The target is a phage tail protein from Weissella, or possibly one domain of it. Its binding site is a largely helical surface with an adjoining loop, where hydrophobic side chains lie among glutamines and acidic residues.

Target sequence: MNIVVKQLRTNPFEIKKSTKNLKKTYRMQLAMATIQDVADDESLDGVSVLKRQMELQDTIVNYTVDMLGLSEKETDKLEELEFDEVVDISLYISMRVTGMSDKEIEESRAEEDKGLDQAQPSK

The binder is a 64-residue miniprotein of two helices joined by a loop.

Starting sequence: MSSEALRRAREMADGILERIKGKLRRIAEDSDFDDDDVDNFVDFIEAVLKGLVFFWAYEIRRSQ

Folding the sequences together gives this model.
Amino acid sequence: MNIVVKQLRTNPFEIKKSTKNLKKTYRMQLAMATIQDVADDESLDGVSVLKRQMELQDTIVNYTVDMLGLSEKETDKLEELEFDEVVDISLYISMRVTGMSDKEIEESRAEEDKGLDQAQPSK
Amino acid sequence: MSSEALRRAREMADGILERIKGKLRRIAEDSDFDDDDVDNFVDFIEAVLKGLVFFWAYEIRRSQ
Repeated sequence: MNIVVKQLRTNPFEIKKSTKNLKKTYRMQLAMATIQDVADDESLDGVSVLKRQMELQDTIVNYTVDMLGLSEKETDKLEELEFDEVVDISLYISMRVTGMSDKEIEESRAEEDKGLDQAQPSK
Repeated sequence: MSSEALRRAREMADGILERIKGKLRRIAEDSDFDDDDVDNFVDFIEAVLKGLVFFWAYEIRRSQ
């Protein structure tokens, strides 16, 4: 399947919905879910919090690099983006690989925005 | 379509975020981890939790 990430290049990336790529996607999703452990880990200190942040950031970046097959130049571009943009890219890839269409993703993002902003009710 | 699934997932994420904020403020009281470090980590977890909301909403919808 083809995925466009304009922040990195104009031409689409090709990603297969293979079992290998699904496993990489689920591993990244599980790694993201470990952020919940911060709430319950009684042994945390400032150093361990920073370490968890760096490890998860690396996991998300590495997932994106590996799934898109980025060159070194494209990897450098990715690492210059704001982290929330990097997360958005990784989510888009993961949702497409797990079977969501662009329409479904767009609808889900629009619904999330409505929950945050009530200044414009429906026409 | 999945507005209820998104709402449930967002409620989960909000609860987690609030617990993590409380934990971070306690860490900041007792270490070199200052208010800027707290703010940076909160921005980071908000980005991650935003992503988890979509994953959780998708799973909730599939299980119905």

All structures and binding effects described here are computational predictions, not measurements. Each variant is built on and compared with the working design, the best one so far. Mutations are always in the binder.

The first variant changes F to L at position 44 and F to Y at position 54, and predicted affinity decreases. L44 keeps the ring's contacts with target Q53, L56, Q57 and F83, whereas Y54 holds target M95 and S108 but loses R109 and E112. Either mutation could be responsible.

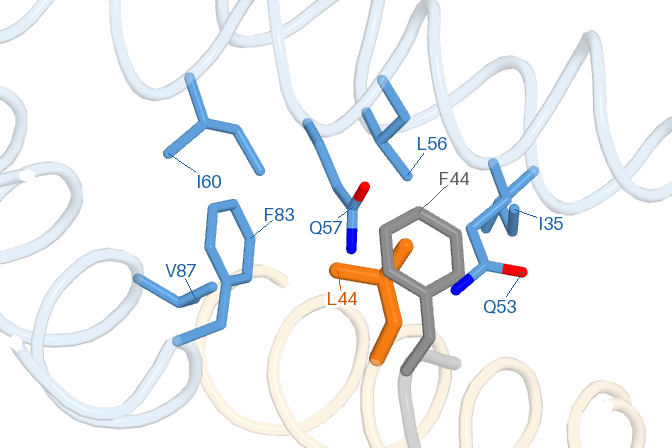
F to L at position 44 near target Q53, L56, Q57 and F83, with the old side chain gray, the new one orange and target residues blue. Dashes in these pictures mark polar contacts in a single prediction; the text follows the consensus of the predictions, so the two can differ.

Changing M to R at position 12 and A to P at position 47 is expected to enhance affinity. M12 had no steady contact, but the long, polar arginine hydrogen-bonds to target Q36. P47 rests against target D84 and V87 as alanine did, although the binder's K50 loses its salt bridge. The new hydrogen bond may explain the gain, and both mutations enter the working design.

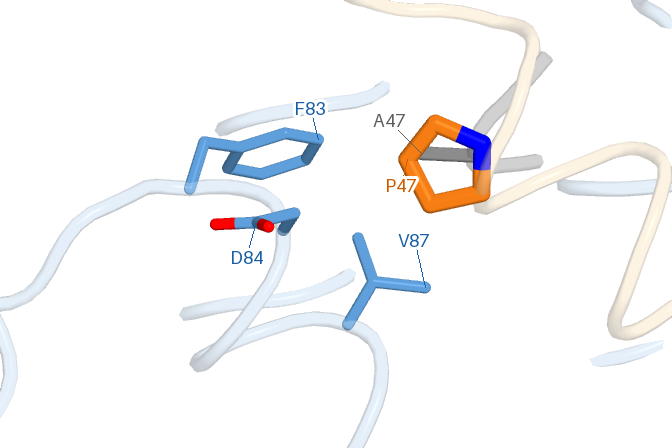
A to P at position 47 beside target F83, D84 and V87.

The calculation disfavors the combination of I to L at position 27, I to G at position 45 and V to I at position 48. Residue 27 slides from target L44 and D45 to G46 and V47, and residue 48 trades target M32 for F83. G45 gives up contact with target I35, and glycine's flexibility may also weaken the second helix.

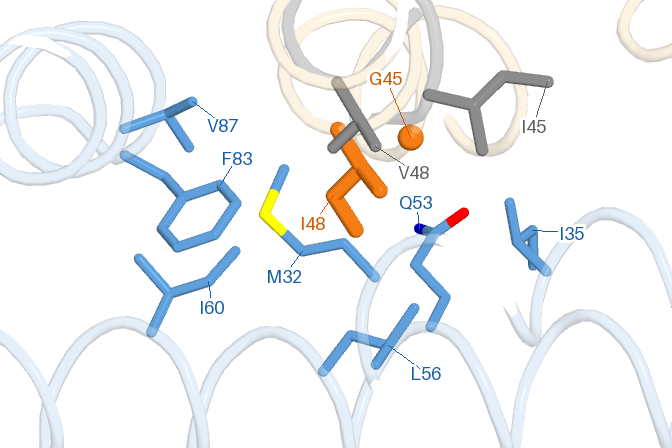
V to I at position 48 and I to G at position 45, with target M32, I35, L56 and F83.

With R to P at position 10, I to V at position 16 and K to R at position 23, predicted affinity is essentially unchanged. The binder shifts, and proline forfeits a salt bridge to target E112. V16 still meets target Q36, while R23 hydrogen-bonds to the backbone of target E42 as well as D41. Gains and losses may cancel, and the working design stays.

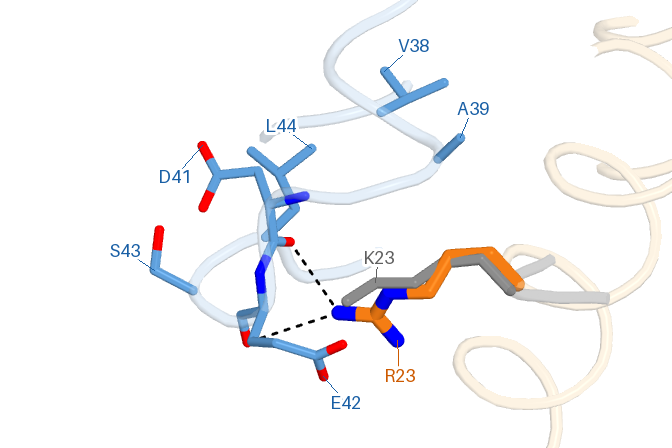
K to R at position 23 near target A39, D41 and E42.

Mutating L to F at position 6 has no clear effect on predicted affinity. The ring adds target S108 to the existing contact with E111, but extra bulk against these polar residues seems to offer little. Leucine is retained.

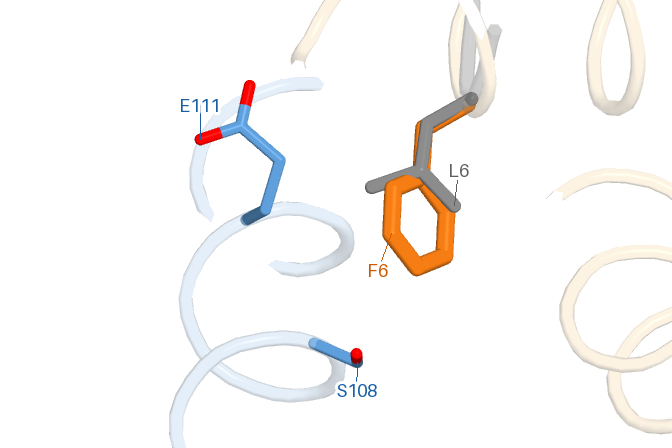
L to F at position 6 beside target S108 and E111.

A variant with R to W at position 7, L to Y at position 24 and F to T at position 33 is strongly disfavored by the calculation, which finds no reliable binding mode. R7 had no steady contact, but L24 lay against target V49, and F33 covered target G46, V49 and L50. Placing hydroxyl groups on this hydrophobic patch is a plausible cause.

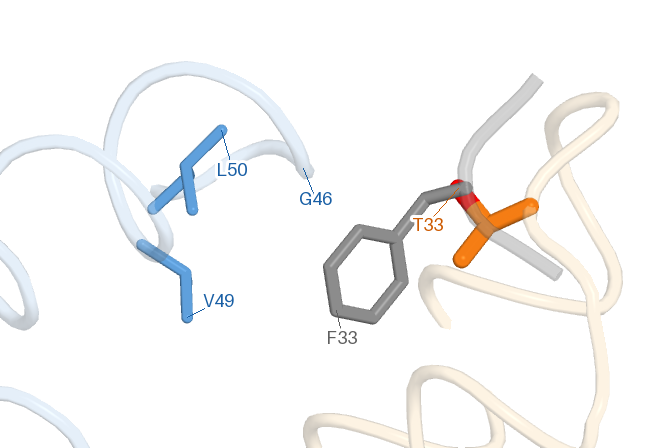
F to T at position 33, with target G46, V49 and L50.

Predicted affinity falls with I to Y at positions 16 and 27 and N to L at position 40. Y16 hydrogen-bonds to target Q36 and D40, Y27 bonds to the backbone of target L44, and residue 40 still only grazes target Q53. However, the binder's L24 and F33 both leave target V49, suggesting that the new polar bonds come at the expense of hydrophobic packing.

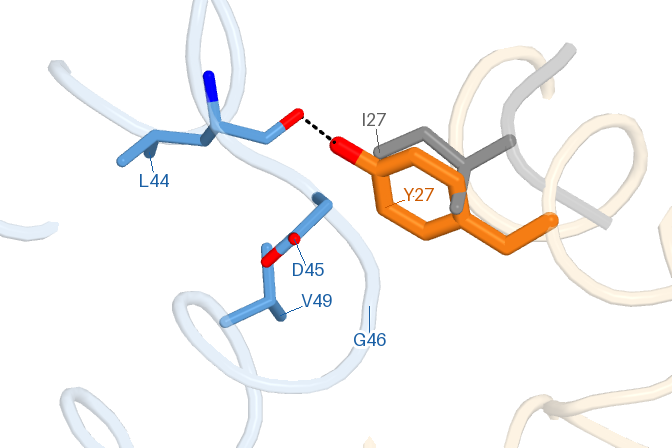
I to Y at position 27 near target L44, D45, G46 and V49.

Combining R to N at position 19, F to L at position 41 and V to T at position 53 is expected to reduce affinity. The short, neutral N19 cannot keep arginine's salt bridge to target D40. L41 reaches target V49 and Q53 but no longer I35 and V38, while residue 53 has little contact in either form. The smaller side chain at 41 probably leaves its pocket underfilled.

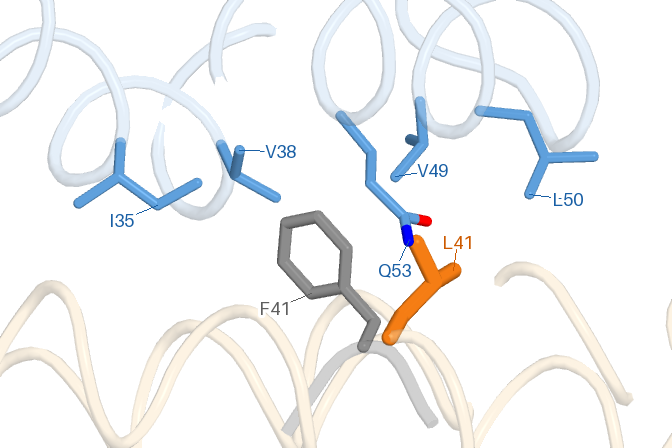
F to L at position 41 among target I35, V38, V49 and Q53.

When I changes to Q at position 16 and F to Y at position 44, predicted affinity decreases. Q16 stays against target Q36, but the neighboring R12 of the binder loses its hydrogen bond to that residue. Y44 loses target L56, perhaps because its hydroxyl fits poorly in a partly hydrophobic pocket.

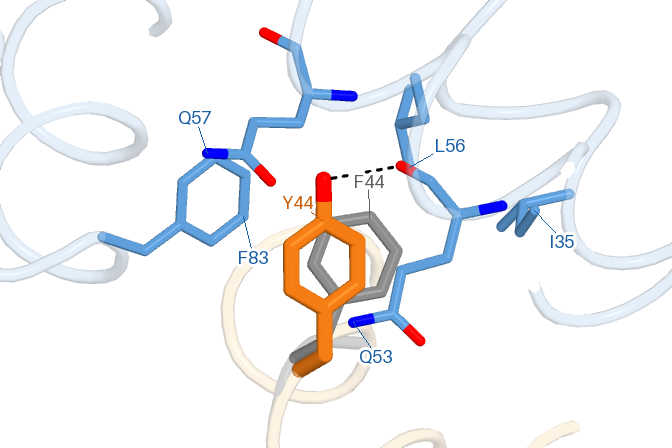
F to Y at position 44, with target Q53, L56, Q57 and F83.

Mutating L to F at position 24, G to K at position 51 and L to I at position 52 sharply lowers predicted affinity, and the binder has no dependable placement. Previously L24 met target V49, L52 met target M32 and A33, and G51 just brushed target L91. A long, charged lysine may not fit where glycine sat, although its effect is not isolated.

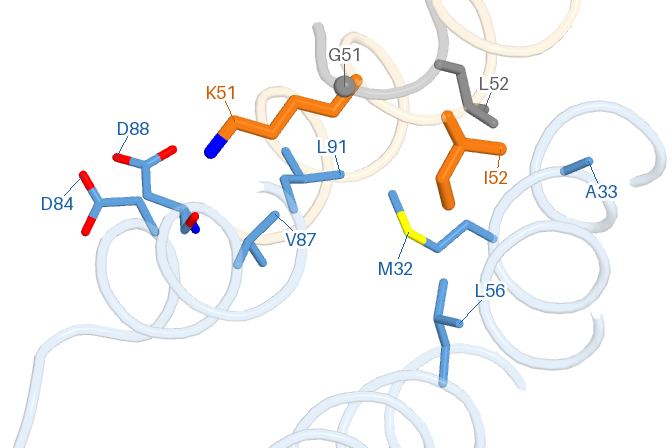
L to I at position 52 and G to K at position 51, overlaid on the working design's pose near target M32, A33 and L91.

The pair K to L at position 23 and L to Q at position 52 is disfavored by the calculation. L23 touches target V38 but has no amino group to bond with the backbone of target D41. The polar Q52 only skims target M32 and A33, where leucine sat snugly.

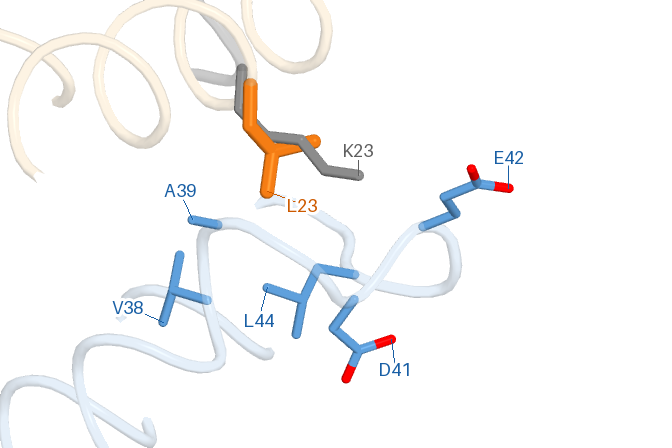
K to L at position 23 near target V38, D41 and L44.

On its own, L to I at position 52 is expected to reduce affinity. Isoleucine keeps target M32 and A33 and adds Q29, but the binder's F55 loses target M32 and its F54 loses target R109. Branching close to the backbone may disturb these neighbors, so shape appears to matter here as well as hydrophobicity.

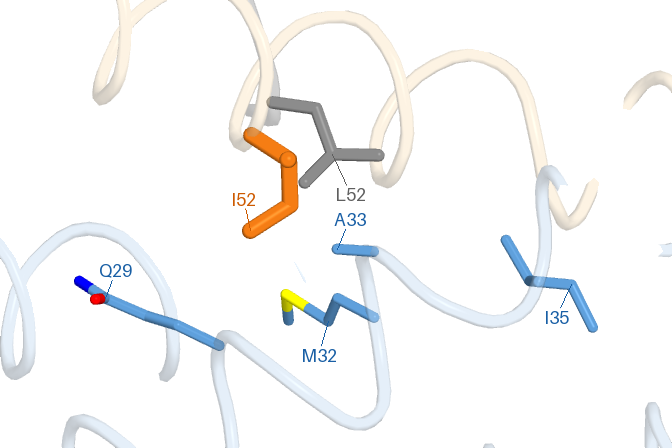
L to I at position 52 beside target Q29, M32 and A33.

Predicted affinity drops steeply with R to S at position 12, I to Q at position 16 and I to L at position 20. S12 loses the hydrogen bond to target Q36 and Q16 scarcely reaches that residue, while L20 preserves contact with target V38 and A39. Farther away, the binder's F55 leaves target M32 and L91. A weaker hold around Q36 may unsettle the wider interface.

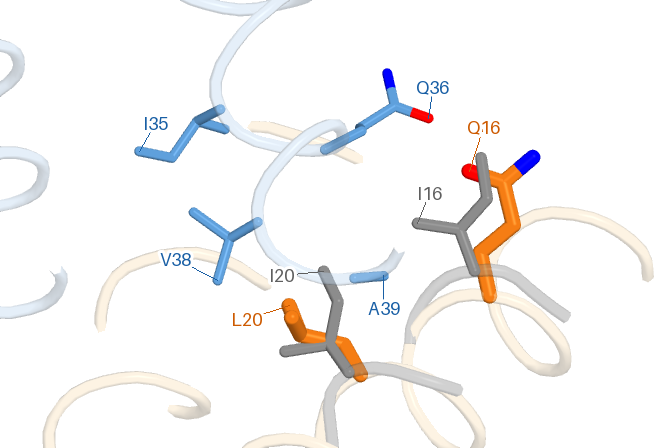
I to L at position 20 and I to Q at position 16, with target I35, Q36, V38 and A39.

Changing F to Q at position 33 and F to L at position 41 is expected to reduce affinity greatly, and no convincing complex emerges. The two rings flanked target V49, with F33 extending to target L50 and F41 to target I35 and V38. Making one polar and the other smaller probably strips this patch of its cover.

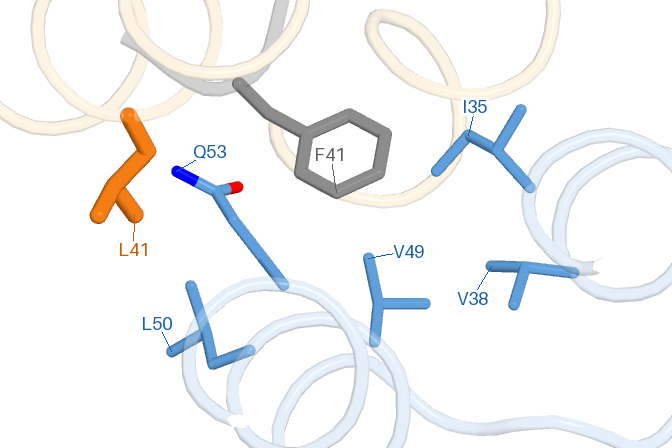
F to L at position 41, with target I35, V38, V49, L50 and Q53.

With I to A at position 45 alone, predicted affinity increases. Alanine still touches target I35, and the binder's I20, F44 and V48 now reach it too. The smaller side chain apparently lets its neighbors close in, while retaining a methyl contact and a helical preference that glycine lacks. A45 joins the working design.

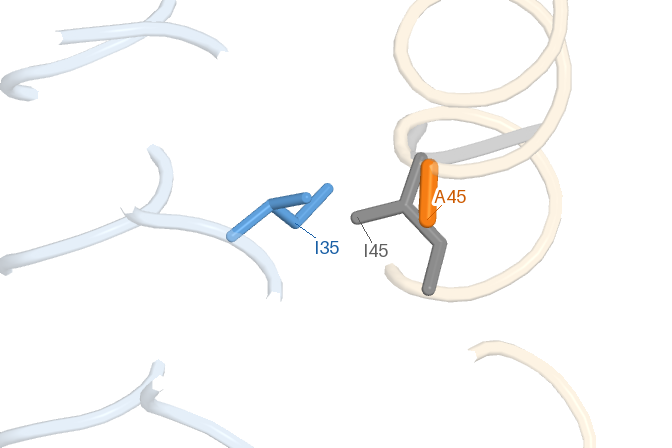
I to A at position 45 beside target I35.

The calculation is indifferent to R to K at position 19 together with I to L at position 60. K19 stays against target A39 without the salt bridge to D40, which suggests that the bridge is dispensable. Residue 60 has no steady contact before or after. Neither mutation is kept.

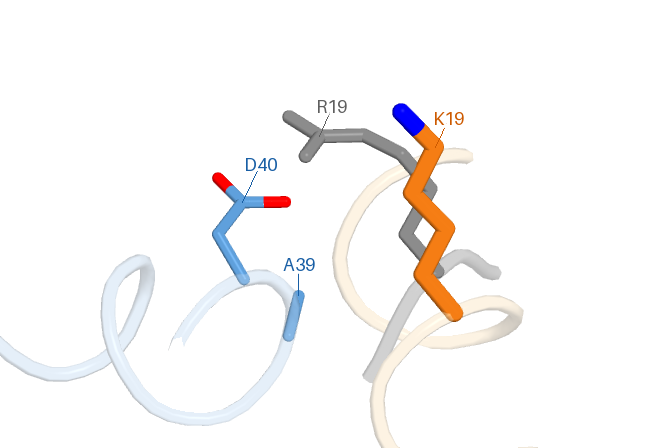
R to K at position 19 near target A39 and D40.

A variant with F to M at position 33, P to T at position 47 and G to A at position 51 is favored by the calculation. M33 keeps a hydrophobic cover on target G46 and V49, though not L50. T47 adds target F83 to D84 and V87, and A51 packs against target L91, which the binder's F54 now also reaches. Replacing proline and glycine may steady the second helix as well. No single mutation can be credited, and all are carried forward.

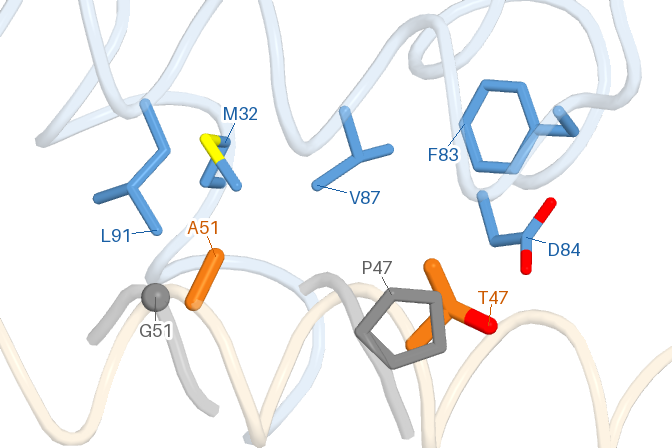
P to T at position 47 and G to A at position 51, with target F83, D84, V87 and L91.

Predicted affinity holds level with I to F at position 27 and F to M at position 54. F27 exchanges target L44 for G46. M54 loses target R109 and E112 but keeps the hydrophobic L91 and M95, which may be the more useful partners. The working design is unchanged.

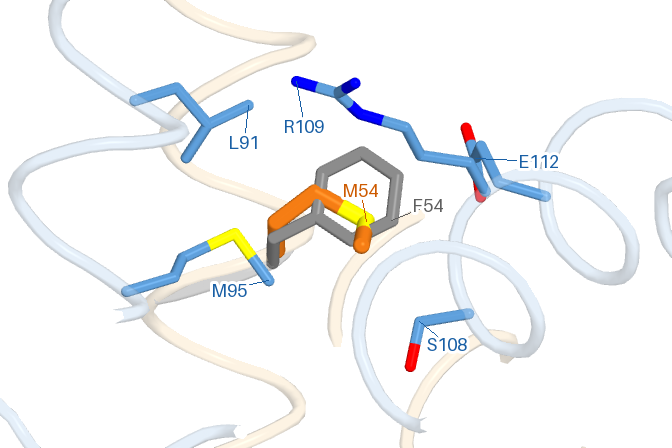
F to M at position 54 near target L91, M95, S108 and R109.

Pairing F to M at position 54 with F to L at position 55 also makes little difference to predicted affinity, so neither is adopted. M54 now lacks target M95 and E112, L55 loses target M32 and S94, and both keep target L91. The contacts do not explain why these losses are tolerated.

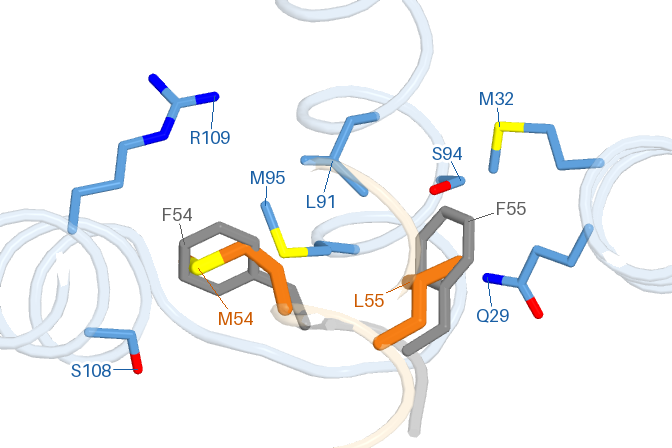
F to M at position 54 and F to L at position 55, with target Q29, M32, L91 and M95.

The best design overall differs from the start by R12, M33, A45, T47 and A51. Its modelled interface is confident, and its predicted affinity is much higher.

Final sequence: MSSEALRRARERADGILERIKGKLRRIAEDSDMDDDDVDNFVDFAETVLKALVFFWAYEIRRSQ

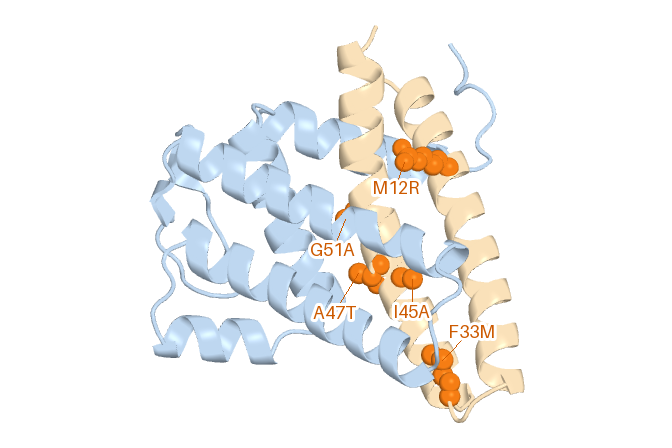
The whole final complex, with the target pale blue, the binder pale orange and side chains that differ from the start as orange spheres.

For this target, the predictions favor a continuous hydrophobic face, supplied mostly by the binder's second helix. They favor F41 and F44 around target I35, V38, L56 and F83, with a small alanine at 45 between them and leucine at 52 against target M32 and A33. Target V49 is best covered by L24 and phenylalanine or methionine at 33. Near target V87 and L91, compact T47 and A51 fit well, while 54 and 55 accept either aromatic or aliphatic hydrophobic side chains. Along the first helix, the preferred arrangement has R12 and I16 at target Q36, I20 at target V38 and A39, and lysine or arginine at 23 for the backbone of target D41.

The calculation argues most directly against isoleucine at 45 or 52. With less certainty, because the mutations came in groups, it discourages polar residues at 16, 33 and 52, aromatic rings at 24, leucine at 41, leucine or tyrosine at 44, glycine at 45 and lysine at 51.